# Mutations in a nanobody against an EF-hand domain-containing protein

The target was an EF-hand domain-containing protein from Pseudomonadota.

Target sequence: MYSKVDLAMDLERTLARGFDVFRISKVVFDIYQDHGLEITASMDQVLLTLMAMEEGKEFELTESEFLALISKVKAM

Starting nanobody, numbered sequentially along the chain: EVQLVESGGGLVQPGRSLTLSCAASGSTSGFVFNGWYRQAPGKQRELVAAIILDITKYADSVKGRFTISRDNAKNSIYLQMNSLRPEDTALYYCARLRLRGGVNLYWGQGTQVTVSS

Structure prediction before any mutation:
Amino acid sequence: MYSKVDLAMDLERTLARGFDVFRISKVVFDIYQDHGLEITASMDQVLLTLMAMEEGKEFELTESEFLALISKVKAM
Amino acid sequence: EVQLVESGGGLVQPGRSLTLSCAASGSTSGFVFNGWYRQAPGKQRELVAAIILDITKYADSVKGRFTISRDNAKNSIYLQMNSLRPEDTALYYCARLRLRGGVNLYWGQGTQVTVSS
């Protein structure tokens, strides 16, 4: 079962090659594709927020905000 | 569908406070961006404040004076505006981005804030 810990780990892994909005969006798409039926409402809100970053600069999180979001995911 | 209605604008003296409200009708899920914009006559529209999940962001010109908040039970966002200045005079809009059923950015009709002596 895909958990909040699994989500946090997947998001942390996106930073291995640096902070990149498009790489994060690809990971989010893959998470939905692989685990979509297991996504809770709170996980879904996080994933949708990250996908929205591609829609415009004003929707982007900074790297520090992204790290704070990961910490929030762990505390869910 | 989703409709946004702003309220709380008005004419106030410099240094005073106002609270703007934005109520959404329709679905309460899938909003990933919640923001307040303003546009003064002859100027470009600018983002004033936003909530992305729990993360709040503010324009430099309002930081420390304005506070954005959200009440999910009322499907509403708010802008607390303290220490108002004449340069805060503008038409204030709420905007909310929803990613359910496509990418939809919803806008309210705006509420006027006038700060004058």
């Amino acid at each position: 079962m895909y958990s909040k810990v699994d989500l946090a780990m997947d998001l942390e892994r996106t930073l291995a090659r640096g902070f990149d909005v498009f790489r994060i969006s690809k990971v989010v798409f893959d998470i939905y594709q692989d685990h979509g039926l297991e996504i809770t409402a709170s996980m879904d809100q996080v994933l949708l927020t990250l996908m929205a970053m591609e829609e415009g600069k004003e929707f982007e999180l900074t790297e520090s905000e992204f790290l704070a979001l990961i910490s929030k995911v762990k505390a869910m | 569908e989703v409709q946004l209605v702003e309220s709380g604008g008005g004419l106030v003296q410099p240094g005073r406070s106002l609270t703007l409200s934005c109520a959404a009708s329709g679905s309460t899920s899938g909003f990933v961006f919640n923001g307040w914009y303003r546009q003064a006559p002859g100027k470009q529209r600018e983002l004033v404040a936003a909530i992305i999940l729990d993360i709040t962001k503010y324009a430099d010109s309002v930081k420390g004076r304005f506070t954005i908040s959200r009440d999910n039970a009322k499907n509403s966002i708010y802008l607390q505006m303290n220490s108002l200045r004449p340069e805060d005079t503008a038409l204030y809009y709420c905007a909310r981005l929803r990613l359910r059923g496509g990418v939809n950015l919803y806008w309210g009709q705006g509420t006027q804030v006038t700060v004058s002596s």

All structures were computed, and every effect on binding is a prediction drawn from them rather than a measurement.

(1) Asp54Asn replaced an acid in the binder's CDR2 that lay against target Lys72 and formed a salt bridge with it. The predicted effect was to weaken binding greatly. The mutant could not be placed on the target with confidence. Asparagine has nearly the shape of aspartate but no charge, so loss of the ion pair was the likely cause.

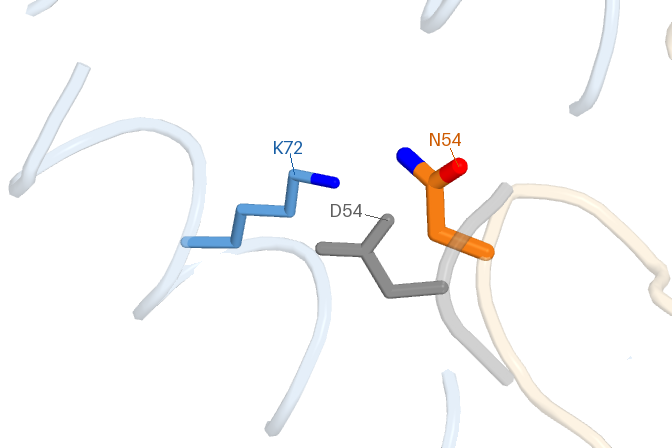
Asp54Asn overlaid on the parent's pose near target Lys72, with the old side chain gray, the new one orange and the target residue blue. These views use one predicted model apiece and draw its polar contacts as dashes; the description keeps to bonds found in a majority of the models.

(2) Ile52Trp enlarged a CDR2 side chain that rested on target Phe59 and Leu61. The modelled interaction suffered badly, and no reliable binding geometry emerged. The indole was probably too bulky for the space that isoleucine occupied.

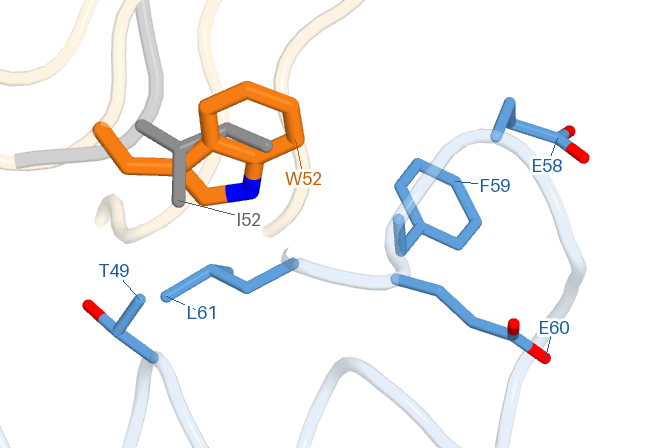
Ile52Trp with target Thr49, Glu58, Phe59, Glu60 and Leu61.

(3) Phe33Val removed a CDR1 ring that contacted target Phe59. In terms of predicted binding, this was a long step backward from the parent sequence. The mutant's position was uncertain, but valine presumably lacked the reach and surface to replace a contact between two aromatic residues.

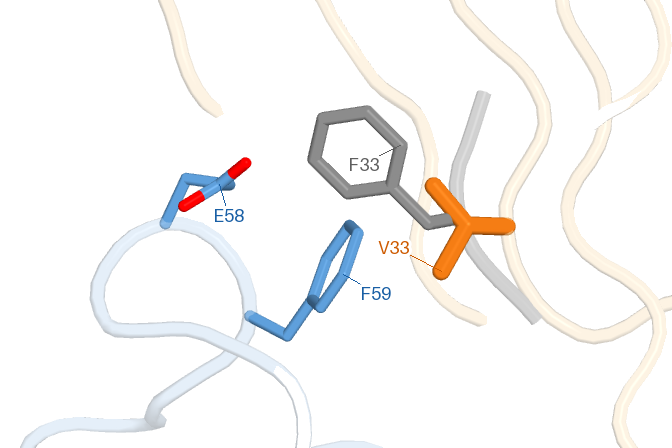
Phe33Val beside target Glu58 and Phe59.

(4) Gly30Ser added a small polar side chain where CDR1 only grazed target Gln45. The computed binding outcome, compared with the parent sequence, was a heavy loss. No dependable complex was obtained, and glycine's marginal contact did not explain the result.

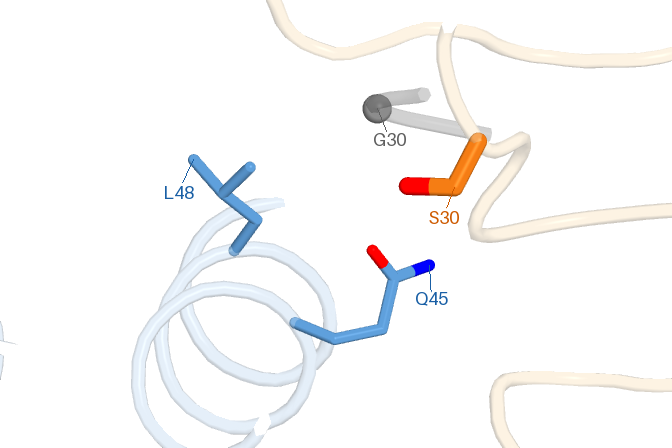
Gly30Ser superimposed on the parent's pose, with target Gln45 and Leu48.

(5) Leu97Val shortened a CDR3 residue that leaned on target Phe59. With this mutation, the binder was expected to grip far more loosely than the parent sequence. Its new contacts could not be assigned, though the shorter, β-branched valine may have fallen short of the ring.

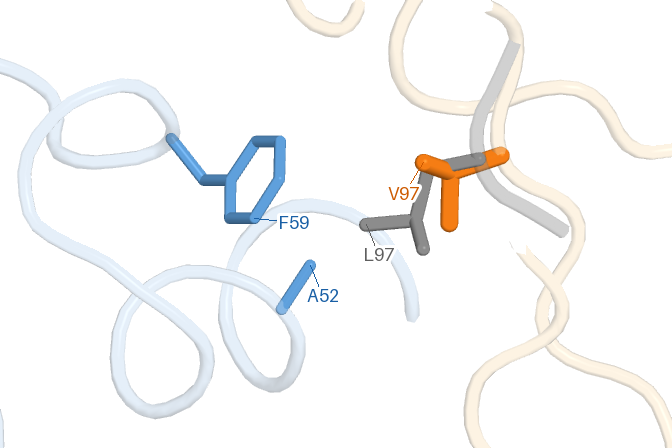
Leu97Val overlaid on the parent's pose, with target Ala52 and Phe59.

(6) Leu53Val trimmed a CDR2 side chain nestled among target Gln45, Val46, Thr49 and Leu69. What this did to predicted binding was weaken it severely. The model gave no trustworthy placement. Leucine's length was probably needed to reach across these helical residues.

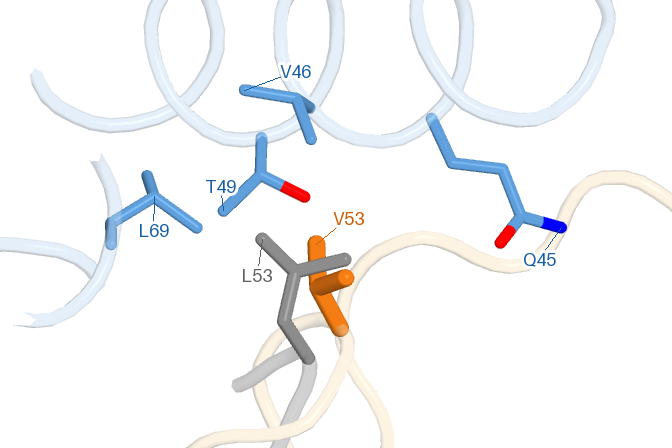
Leu53Val among target Gln45, Val46, Thr49 and Leu69.

(7) Leu99Val shortened a CDR3 side chain that touched target Leu48 and Ala52. The modelled interaction benefited, and the mutant became the parent sequence. Valine kept both contacts, while binder Asp54 lost its packing against target Lys72 but retained the salt bridge. A compact side chain with less freedom to lose may have made the same contacts at lower cost.

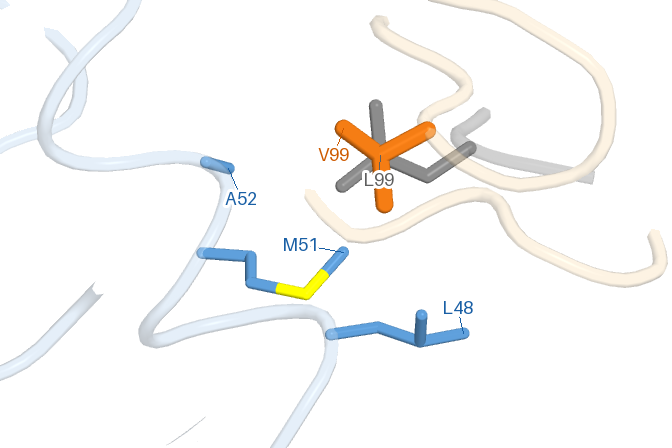
Leu99Val with target Leu48, Met51 and Ala52.

(8) Ile55His put an imidazole in CDR2 where isoleucine had lain against target Leu61 and Glu65. For predicted binding, this was a major setback relative to the parent sequence. No convincing arrangement of the complex resulted. The more polar histidine may have been a poor partner for target Leu61 and the aliphatic stem of Glu65.

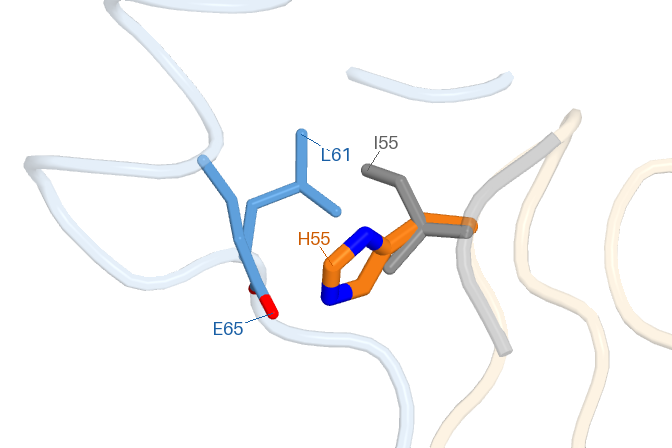
Ile55His superimposed on the parent's pose, beside target Leu61 and Glu65.

(9) Ile52Tyr introduced a phenol at the CDR2 position that contacted target Phe59 and Leu61. Against the parent sequence, the computed outcome was a large loss of binding. As with tryptophan, the binder's placement was unresolved, which suggested that this site had room for an aliphatic side chain but not a large ring.

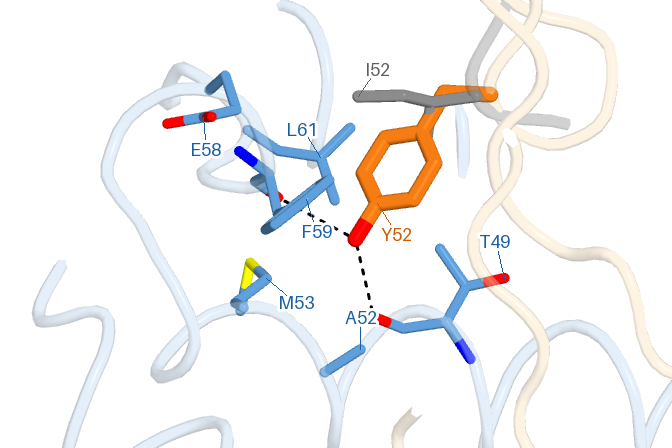
Ile52Tyr with target Thr49, Ala52, Met53, Glu58, Phe59 and Leu61.

(10) Gly30Ile added a branched hydrophobic group to CDR1, where glycine now brushed target Leu48. Once it was made, the binder was predicted to grip about as tightly as the parent sequence, which was retained. Isoleucine only skimmed target Gln45, and binder Phe31 lost its backbone hydrogen bond to that residue. Binder Asp54 and Leu105 gained packing against target Lys72 and Phe59, respectively, perhaps offsetting the loss. Why isoleucine was tolerated when serine, in an earlier parent, was not remained unclear.

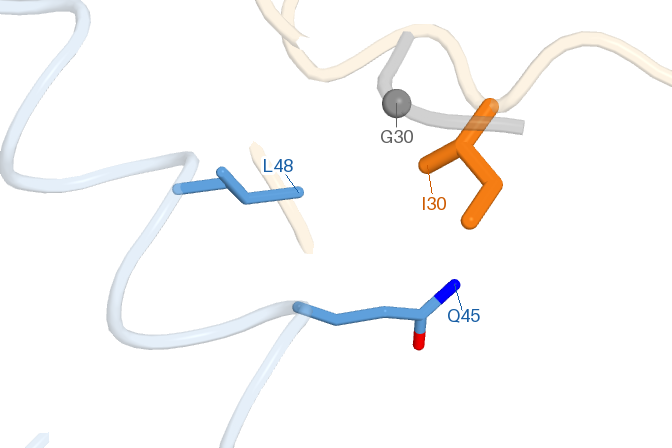
Gly30Ile near target Gln45 and Leu48.

(11) Arg100Gln neutralized a CDR3 residue that formed a salt bridge with target Asp44. Its effect in the model was to weaken binding, and it was not kept. Glutamine found no lasting partner, and binder Val99 lost contact with target Ala52. A shorter, uncharged side chain apparently could not replace the ion pair.

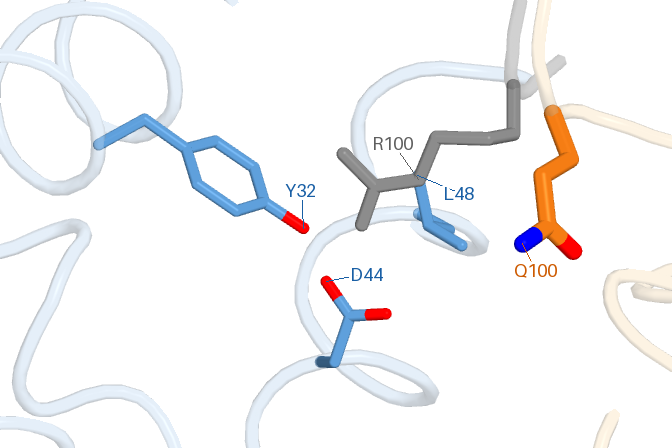
Arg100Gln with target Tyr32, Asp44 and Leu48.

(12) Phe31Ile changed a CDR1 residue whose backbone was hydrogen-bonded to target Gln45. The predicted interaction profited, and the mutation joined Leu99Val in the parent sequence. The hydrogen bond persisted, while binder Val99 ceased to touch target Ala52. These contacts did not account for the gain, which may have arisen within the loop itself.

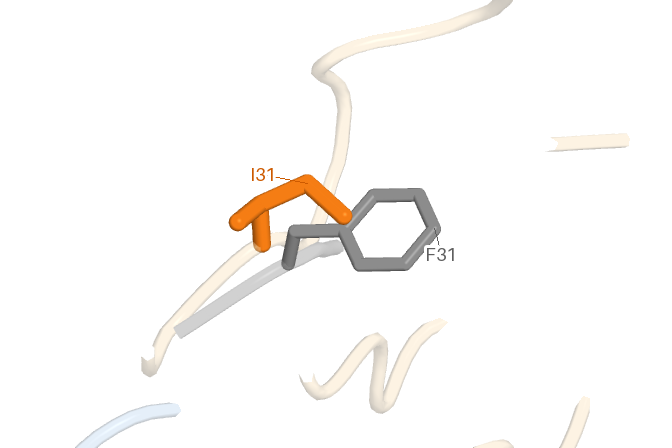
Phe31Ile, with no target residue close enough to be drawn.

(13) Leu105Trp enlarged a CDR3 residue that, in this parent, sat against target Phe59. In terms of computed binding, the mutant fell far behind the parent sequence. It had no well-defined position on the target. The indole may have crowded the other binder side chains gathered around that ring.

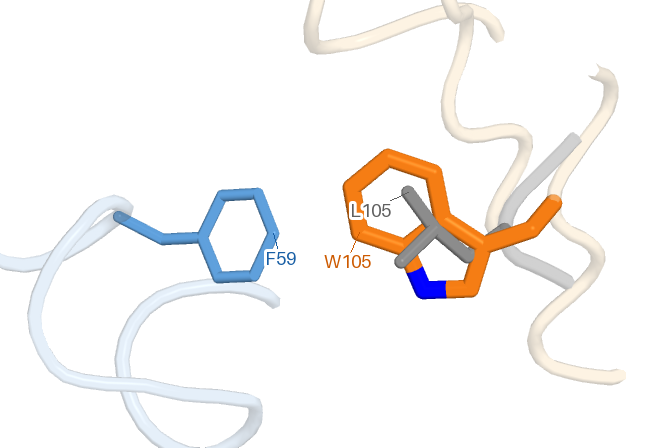
Leu105Trp beside target Phe59.

(14) Lys57Asp reversed the charge of a CDR2 residue that made a hydrogen bond to the backbone of target Glu60 and a salt bridge with target Glu65. The predicted binding outcome was a loss, and the parent sequence stood. Aspartate made neither interaction and placed a negative charge close to target Glu65, so repulsion probably added to the cost.

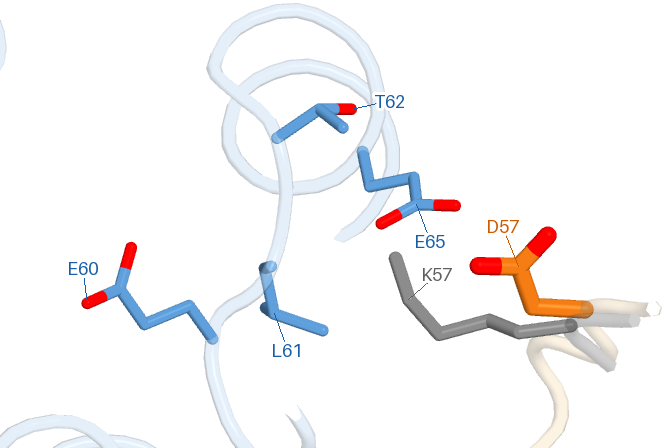
Lys57Asp with target Glu60, Leu61, Thr62 and Glu65.

(15) Ile55Tyr replaced the CDR2 isoleucine lying against target Leu61 and Glu65. The resulting binder was expected to hold the target more tightly than the parent sequence did, and the mutation was carried forward. Tyrosine preserved both contacts and added hydrogen bonds to the backbone of target Glu65 and Leu69, although binder Val99 lost its packing against target Leu48. The ring probably supplied nonpolar surface while carrying its hydroxyl farther than histidine could reach.

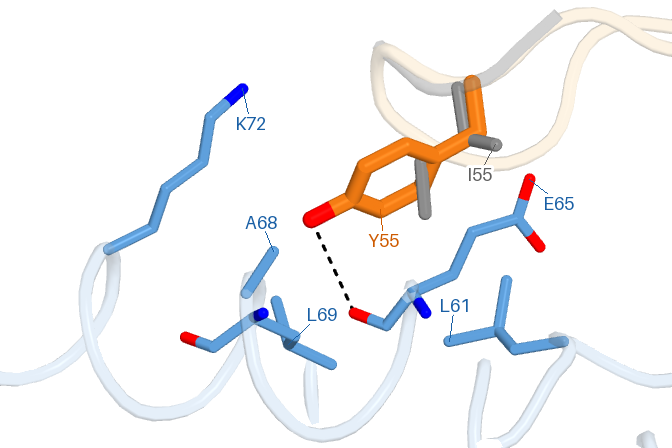
Ile55Tyr with target Leu61, Glu65, Ala68, Leu69 and Lys72.

(16) Val103Thr exchanged a methyl for a hydroxyl in a CDR3 residue that touched target Glu55. This left predicted binding about as it was, and the parent sequence was retained. Threonine made the same contact, suggesting that shape mattered more than polarity here.

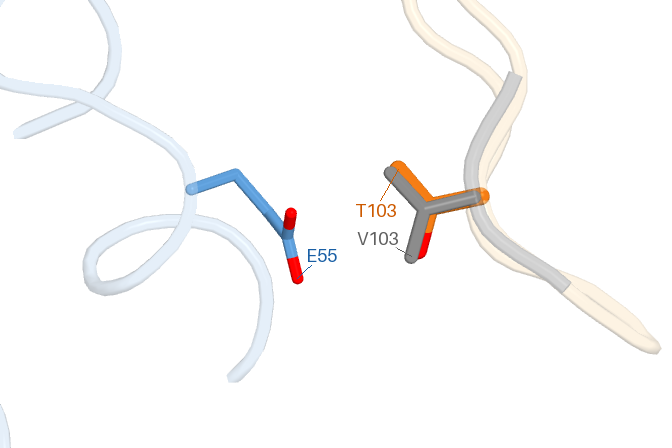
Val103Thr beside target Glu55.

The best design overall was Phe31Ile/Ile55Tyr/Leu99Val. It was predicted to bind far better than the starting nanobody, and its interface was modelled with moderate confidence.

Final sequence: EVQLVESGGGLVQPGRSLTLSCAASGSTSGIVFNGWYRQAPGKQRELVAAIILDYTKYADSVKGRFTISRDNAKNSIYLQMNSLRPEDTALYYCARLRVRGGVNLYWGQGTQVTVSS

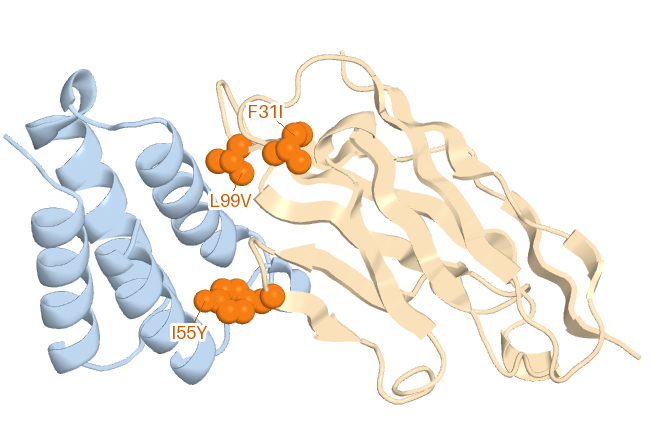
The whole final complex, with the target pale blue, the binder pale orange and the side chains that differ from the start as orange spheres.

The predictions favored a closely fitted hydrophobic center. Binder Phe33, Ile52 and Leu97 gathered around target Phe59, while binder Val32 and Leu53 covered the helical surface at target Leu48, Thr49 and Leu69. The preferred binder residues were an aromatic at 33, a medium-sized aliphatic at 52, leucines at 53 and 97, and at 55 a tyrosine that combined packing with hydrogen bonds to the target backbone. Isoleucine at 31 and valine at 99 were also favored, though neither side chain made a steady target contact in the final model.

Around this center, the models favored complementary charges: an acid at binder 54 for target Lys72, a base at binder 100 for target Asp44, and lysine at binder 57, which in the final design donated hydrogen bonds to the backbone of target Glu58 and Glu60. The binder's framework Tyr37 also hydrogen-bonded to target Glu58 but, like Val32, was never varied. Binder position 103 accepted valine or threonine.

On these predictions, the changes to avoid in the binder were large rings at 52 or 105, shortening to valine at 33, 53 or 97, histidine at 55, serine at 30, loss of charge at 54 or 100, and an acid at 57.